Side-chain replacements in a minibinder against a DUF6616 family protein

A histidine stands out from a stretch of helix rich in glycine and alanine on the target, a DUF6616 family protein from Alphaproteobacteria. Beside it, another helical stretch offers leucines and acidic side chains. A 66-residue minibinder lays two helices across this site. All structures and outcomes described here are computed, and none comes from a laboratory measurement.

Target sequence: MSLAFIELYNPKPSWSALSRSAQEEFMKAVTGHVEGAVAAGVEILAFGTNEASTSRRSPYEYFCVYRLPHADLAREFENLIQASGWYDYFEQTNLCGKSVGVAEHFHSHISR

Starting design: SNEEELYMALQYLKVALRYLARAEDDAEEAERNGDSDDDIEEARREYEKAEEHVARLLEIVLELAQ

Backbone model:
Amino acid sequence: MSLAFIELYNPKPSWSALSRSAQEEFMKAVTGHVEGAVAAGVEILAFGTNEASTSRRSPYEYFCVYRLPHADLAREFENLIQASGWYDYFEQTNLCGKSVGVAEHFHSHISR
Amino acid sequence: SNEEELYMALQYLKVALRYLARAEDDAEEAERNGDSDDDIEEARREYEKAEEHVARLLEIVLELAQ
């Protein structure tokens, strides 16, 4: 059983206030963290920017979509994102849940 | 820093080792219980993936510890 984990985020003013070299150093550390997560079994499905023309558009400019192999790793992934200092610089909302198939997903919407 | 990266890699390794032990137990139980061939194969694949994740994390930890 696997989980989907989705990050939607915008930079805070605190990010813009950093020097270029501080931004580069922070993102190098974030990259190292993501590499460790991938080694532990996290799968990167998509990183990107939110299209300006998207219908019913989320107010967040960036997204990361992951597949996580199990709940223990998902909890550690969340803990280490916080420990990295990410939330000092980025305003973010998360979604996390079991990845299910098409039939199961839509059938679950029936009966209420 | 190397120290922060090492700390994070060690936390992931700890989780991976715990999962490996569980995946090994699950694969043995599936065979013992006579689960379907598909379920046994899936449990074996999960065990093999868990081994690969531990091996990769050990390489990362050893490289960072230098």
């Amino acid at each position: 059983m696997s989980l989907a984990f989705i990050e939607l985020y915008n930079p805070k003013p605190s990010w813009s206030a950093l020097s270029r070299s501080a931004q580069e150093e922070f993102m190098k550390a974030v990259t190292g963290h993501v590499e460790g997560a991938v080694a532990a079994g996290v799968e990167i499905l998509a990183f990107g920017t939110n299209e300006a023309s998207t219908s019913r558009r989320s107010p967040y400019e960036y997204f990361c979509v992951y597949r996580l192999p199990h709940a223990d790793l998902a909890r550690e992934f969340e803990n280490l994102i916080q420990a990295s200092g990410w939330y000092d610089y980025f305003e973010q909302t998360n979604l996390c849940g079991k990845s299910v198939g098409v039939a199961e997903h839509f059938h679950s919407h029936i009966s209420r | 820093s190397n120290e922060e990266e090492l700390y994070m890699a060690l936390q992931y390794l700890k989780v991976a080792l715990r999962y490996l032990a569980r995946a090994e137990d699950d694969a043995e139980e599936a065979e013992r219980n006579g689960d379907s061939d598909d379920d046994i194969e899936e449990a074996r694949r999960e065990y093999e993936k868990a081994e690969e994740h531990v091996a990769r994390l050990l390489e990362i930890v050893l490289e960072l510890a230098q």

In round 1, the replacements S36P and A65Q alter a binder loop and the second helix, at positions without lasting target contact. Predicted binding is essentially unchanged, and the starting design stays. Neither new residue engages the target, which probably explains the result.

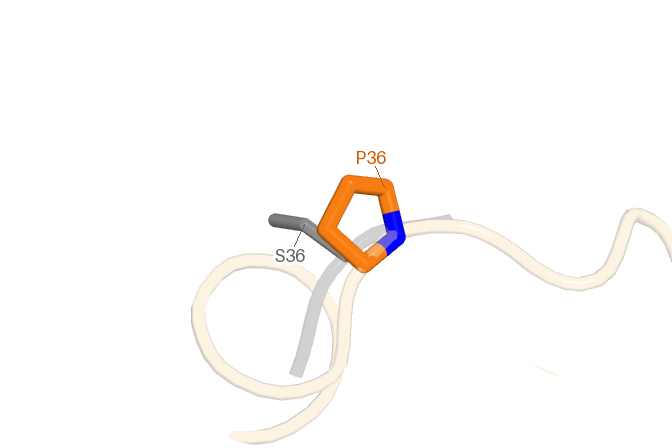
S36P has no target residue near enough to draw; close-ups show old side chains in gray, new ones in orange and target residues in blue. These views use one predicted model apiece and draw its polar contacts as dashes; the text follows the consensus of the predictions, so the two can differ.

Round 2 combines Q11R, R22E and R56E. Binder Gln11 lies against target Glu76 and Leu80, Arg22 pairs with target Asp72, and Arg56 touches target Ala39. The predicted effect is neutral, so nothing is kept. Arg11 gains a salt bridge to Glu76 while Glu22 puts a like charge beside Asp72, and the two effects may cancel.

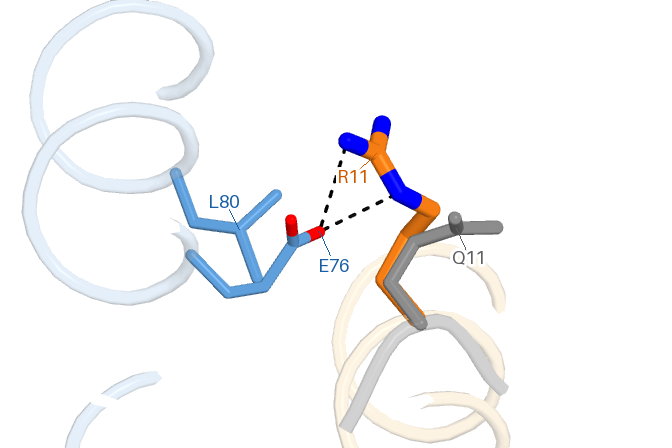
Q11R with target Glu76 and Leu80.

Round 3 tries E4L and H53N. Binder Glu4 has no regular partner, while His53 touches target Ala40 and Gly41 and hydrogen-bonds to the Ala40 backbone. The pair is predicted to improve binding and is carried forward. Leu4 reaches target Ser84, and Asn53 keeps the backbone bond while resting on target Ala39 and Ala40. Added packing may help, though neither replacement can be credited alone.

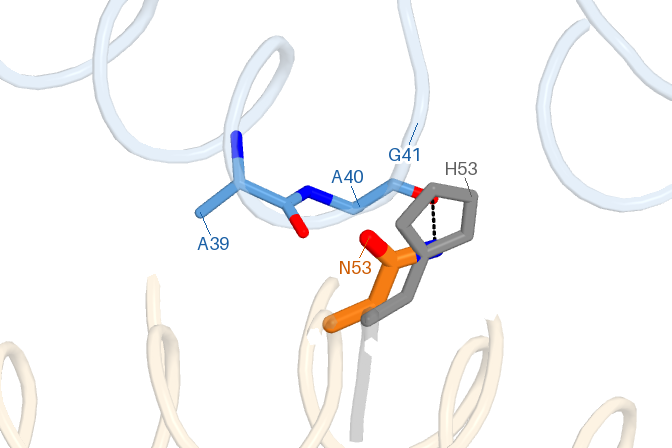
H53N with target Ala39, Ala40 and Gly41.

Round 4 makes L4I, Y12W and Y19L. Binder Leu4 touches target Ser84, and Tyr19 touches target His70. Binder Tyr12 hydrogen-bonds to target His33 and nestles among Gly36, Ala37, Ala40, Leu73, Phe77 and Leu80. Predicted binding is far weaker than for the best design so far, and the set is dropped. No reliable binding position emerges; tryptophan may be too bulky for the tyrosine's pocket.

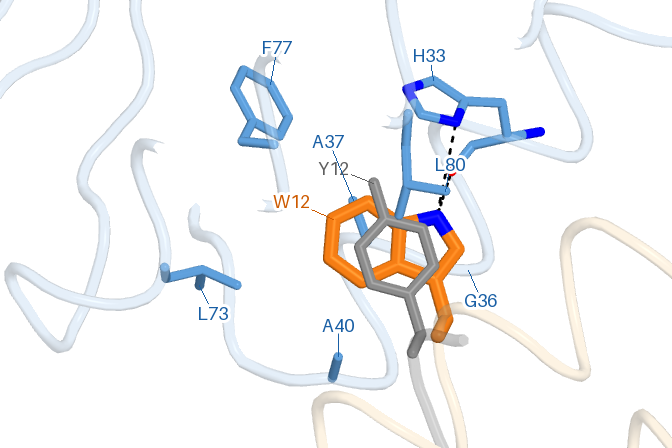
Y12W with target residues including His33, Phe77 and Leu80.

Round 5 introduces E5K, Q11M and N53D, where the old residues touch target Ala29, Glu76 and Leu80, and Ala39 and Ala40, respectively. The combination is computed to be very unfavorable and is discarded. The binder cannot be placed with confidence. One possible cause is that aspartate cannot donate the hydrogen bond that asparagine offers the Ala40 backbone.

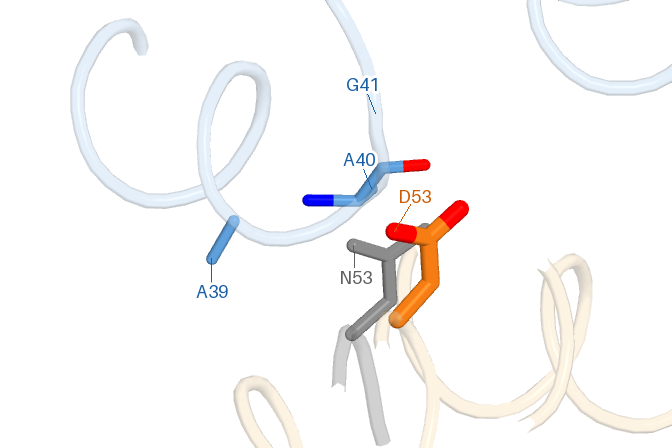
N53D beside target Ala39, Ala40 and Gly41.

Round 6 brings E5L, V15G and L57E. Binder Glu5 meets target Ala29, Val15 meets target Asp72, Leu73 and Glu76, and Leu57 covers target Gly36, Ala39 and Ala40. The predicted effect is strongly negative, so none is retained. The complex is uncertain, but glycine may loosen the helix, and glutamate would press a charge against a nonpolar surface.

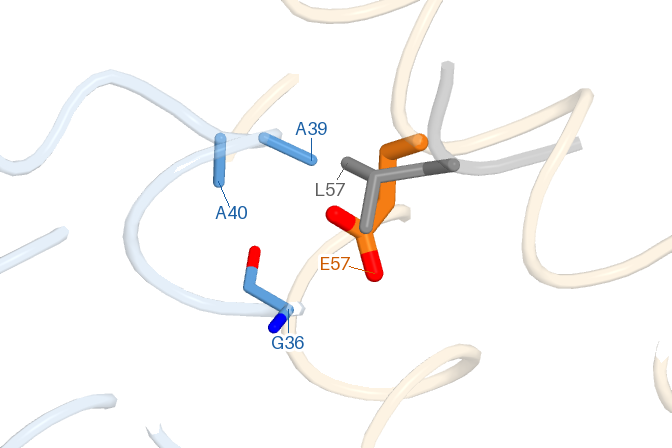
L57E with target Gly36, Ala39 and Ala40.

In round 7, L4R, Y12F and Y19F change the residues facing target Ser84, the His33 pocket and His70. Together they are predicted to impair binding severely and are set aside. No dependable pose results. Phenylalanine lacks the hydroxyl for bonding to His33, a plausible contributor.

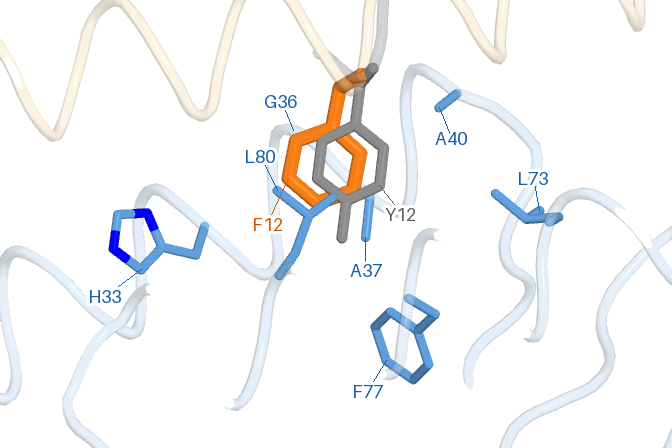
Y12F with target residues including His33, Ala37 and Phe77.

Round 8 makes Q11R, Y19W and A23T. Binder Gln11 rests on target Glu76 and Leu80, Tyr19 rests on target His70, and Ala23 makes no lasting contact. Predicted binding is stronger, and all three join the best design so far. Arg11 keeps the packing and adds a salt bridge to Glu76, Trp19 stays on His70, and Thr23 remains unengaged. The charge pair and broader ring may both contribute.

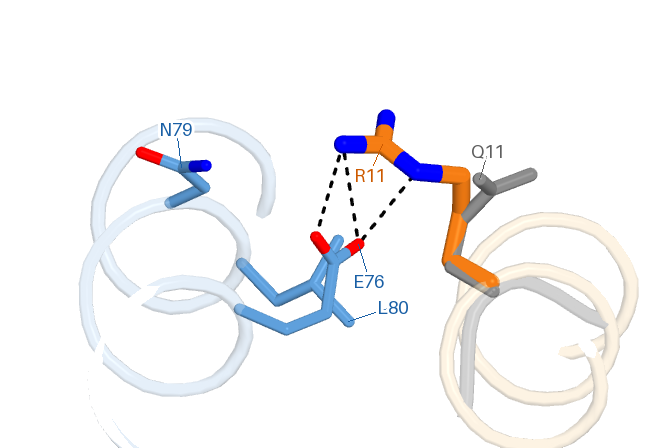
Q11R with target Glu76, Asn79 and Leu80.

Round 9 tests L4F, Y12Q and R56F. Binder Leu4 now only grazes target Ala83 and Ser84, Tyr12 fills its pocket, and Arg56 hydrogen-bonds to the backbone of target Ala39. The set is computed to be highly unfavorable and is dropped. With no trustworthy pose, the cause is unclear, although glutamine probably cannot reproduce the ring's packing.

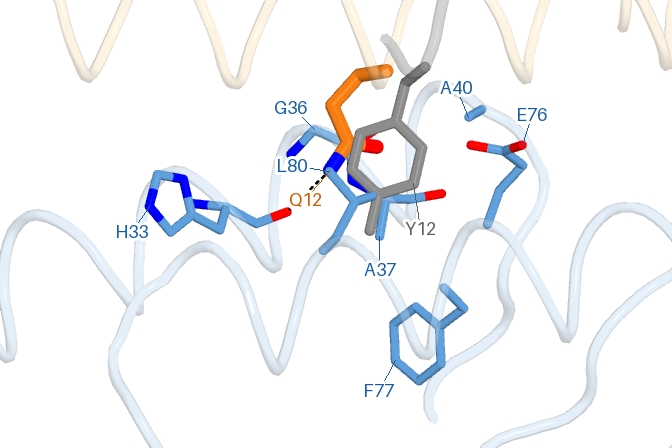
Y12Q with target residues including His33, Ala40 and Leu80.

Round 10 pairs E5W, at the contact with target Ala29, with Y12I in the His33 pocket. Predicted binding is much weaker, and neither is kept. The binder finds no convincing position, perhaps because short, branched isoleucine has neither tyrosine's reach nor its hydroxyl.

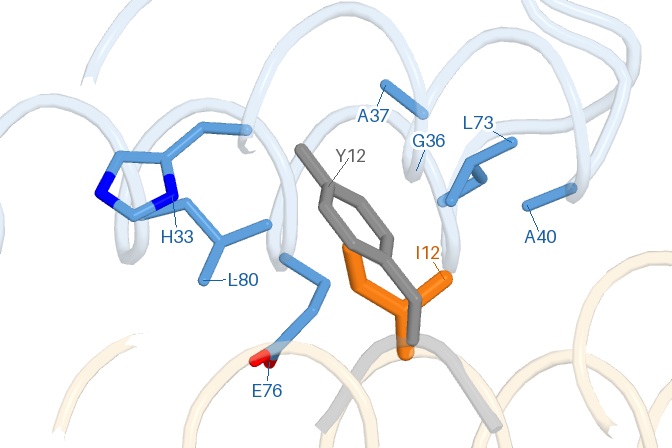
Y12I with target residues including His33, Leu73 and Leu80.

Round 11 applies V15Y and N53P. Binder Val15 touches target Asp72 and Leu73, and Asn53 bonds to the backbone of target Ala40. The predicted effect is negative, leaving the best design so far in place. Tyr15 keeps both neighbors, but Pro53 loses the hydrogen bond, and binder Tyr12 parts from target Phe77. Proline may also distort the second helix.

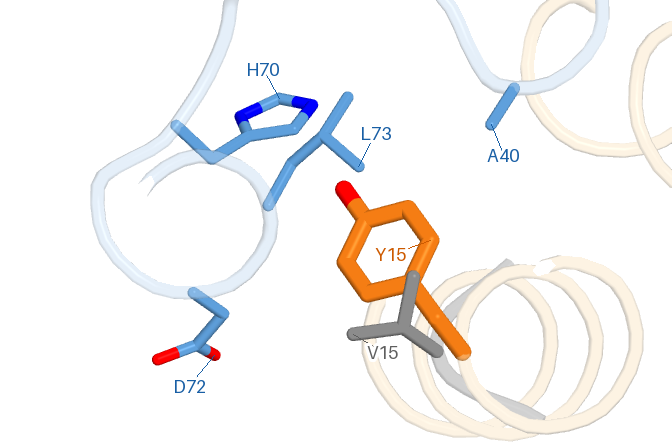
V15Y with target Ala40, His70, Asp72 and Leu73.

Round 12 combines R11K, R18P and N53D. Binder Arg11 pairs with target Glu76, Arg18 brushes target Asp72, and Asn53 bonds to target Ala40. These replacements are predicted to impair binding and are not adopted. Lys11 preserves the salt bridge, but the binder shifts, Asp53 lacks the backbone bond, and Tyr12 leaves target His33. A proline within the first helix and the missing donor at position 53 could both be responsible.

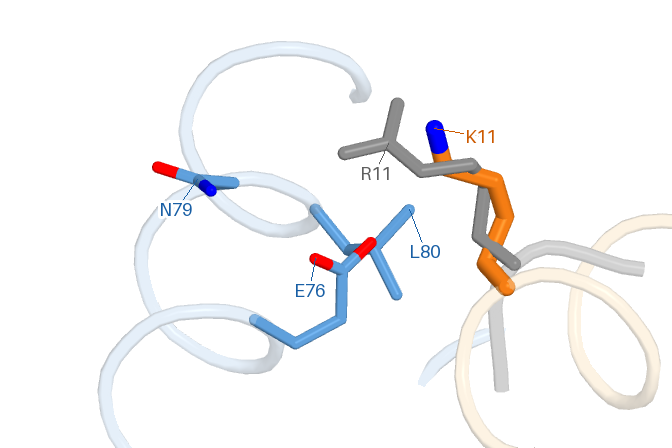
R11K with target Glu76, Asn79 and Leu80.

In round 13, R11H alters the residue against target Glu76 and Leu80, and W19L the one against target His70. The pair is computed to be very unfavorable and is discarded. No reliable complex forms in the prediction. Mostly neutral histidine would probably forfeit the salt bridge, while leucine offers His70 no ring.

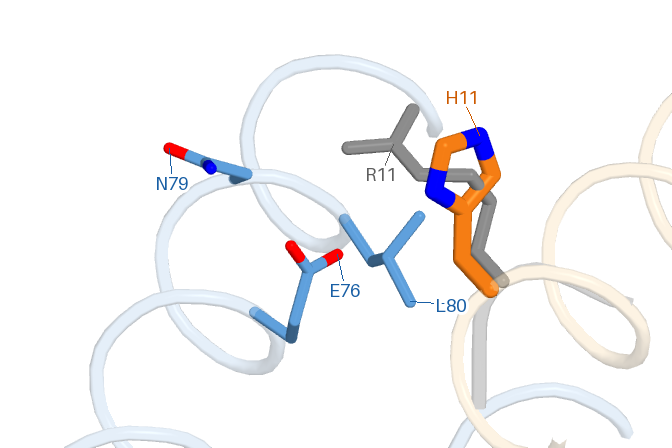
R11H with target Glu76, Asn79 and Leu80.

Round 14 makes Y12L and W19H, at the rings that meet target His33 and His70. Predicted binding is far weaker, so both old residues stay. His19 still touches His70, but Leu12 reaches only target Gly36, Ala40 and Leu80, losing His33, Ala37, Leu73 and Phe77. An underfilled pocket is the likelier cause.

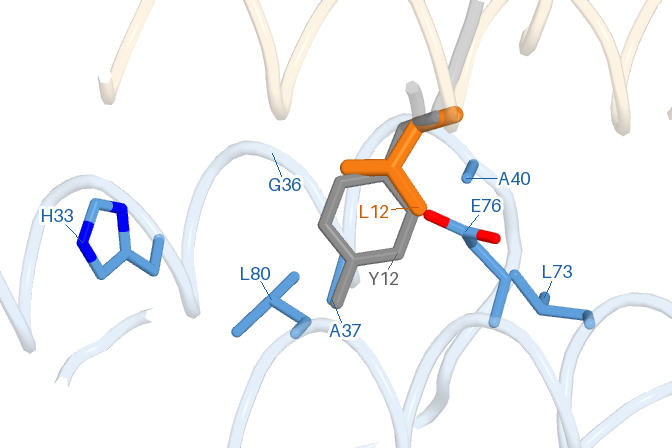
Y12L with target residues including Gly36, Ala40 and Leu80.

Round 15 tries L10K and R56K. Binder Leu10 has no regular target partner, and Arg56 bonds to the backbone of target Ala39. The predicted effect is positive, and both are carried forward. Lys10 also stays clear of the target, Lys56 lies against Ala39, and binder Val15 regains contact with target Glu76. These modest changes do not clearly explain the gain.

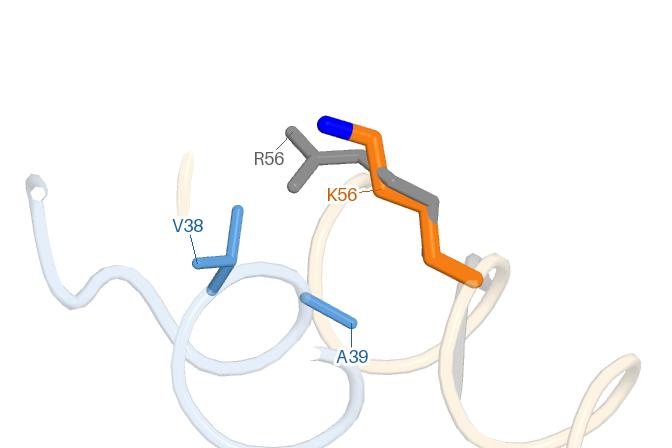
R56K with target Val38 and Ala39.

Round 16 introduces M8F, Y12F and I60L. Binder Met8 touches target His33, Leu80 and Ser84, Tyr12 bonds to His33, and Ile60 skims target Glu35 and Ala39. The set is computed to be unfavorable and is dropped. Phe8 lies against target Asn79, Leu80 and Ala83, Phe12 loses target His33 and Phe77, and Leu60 grazes target Gly36. Neither new ring engages His33, which may account for the decline.

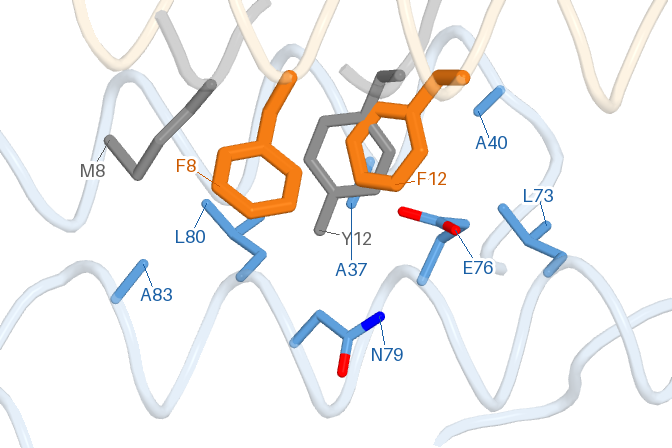
Y12F and M8F with target residues including Ala40, Leu80 and Ala83.

Round 17 makes S1R, Y12I and K56I. Binder Ser1 scarcely reaches target Glu25, Tyr12 occupies its pocket, and Lys56 rests on target Ala39. The replacements are predicted to impair binding greatly, and none is kept. The pose is unresolved, with the loss of tyrosine again a reasonable suspect.

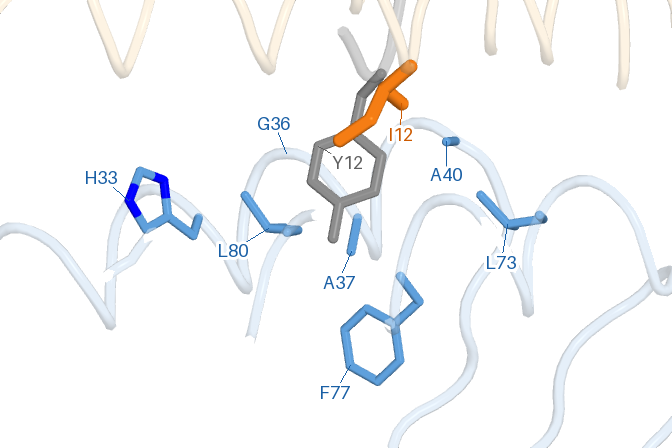
Y12I with target residues including His33, Phe77 and Leu80.

The best design overall comes from round 15. It carries E4L, L10K, Q11R, Y19W, A23T, H53N and R56K, its interface is modelled with confidence, and its predicted binding is far stronger than at the start.

Final design: SNELELYMAKRYLKVALRWLARTEDDAEEAERNGDSDDDIEEARREYEKAEENVAKLLEIVLELAQ

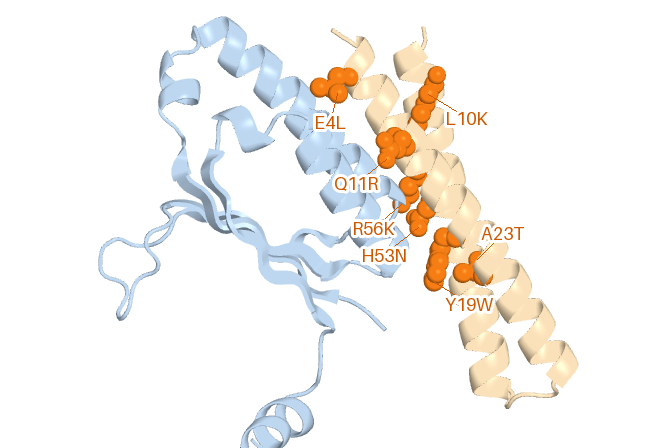
The final complex, with the target pale blue, the binder pale orange and side chains that differ from the start as orange spheres.

The predictions favor a binder built around Tyr12, whose ring fills the pocket between the target helices and whose hydroxyl can bond to target His33. Every design that replaces it fares worse, though always with other changes present. Around it, the favored design has nonpolar Leu4, Met8, Val15 and Leu57, an aromatic residue at position 19 against target His70, and a hydrogen-bond donor at position 53 for the backbone of target Ala40.

At the rim, the predictions favor complementary charges: binder Arg11, Arg22 and Glu5 face target Glu76, Asp72 and Lys28, respectively. As far as combined replacements allow a judgment, they argue against acidic side chains at binder positions 53 and 57, leucine at position 19, and proline or glycine within the contacting helices.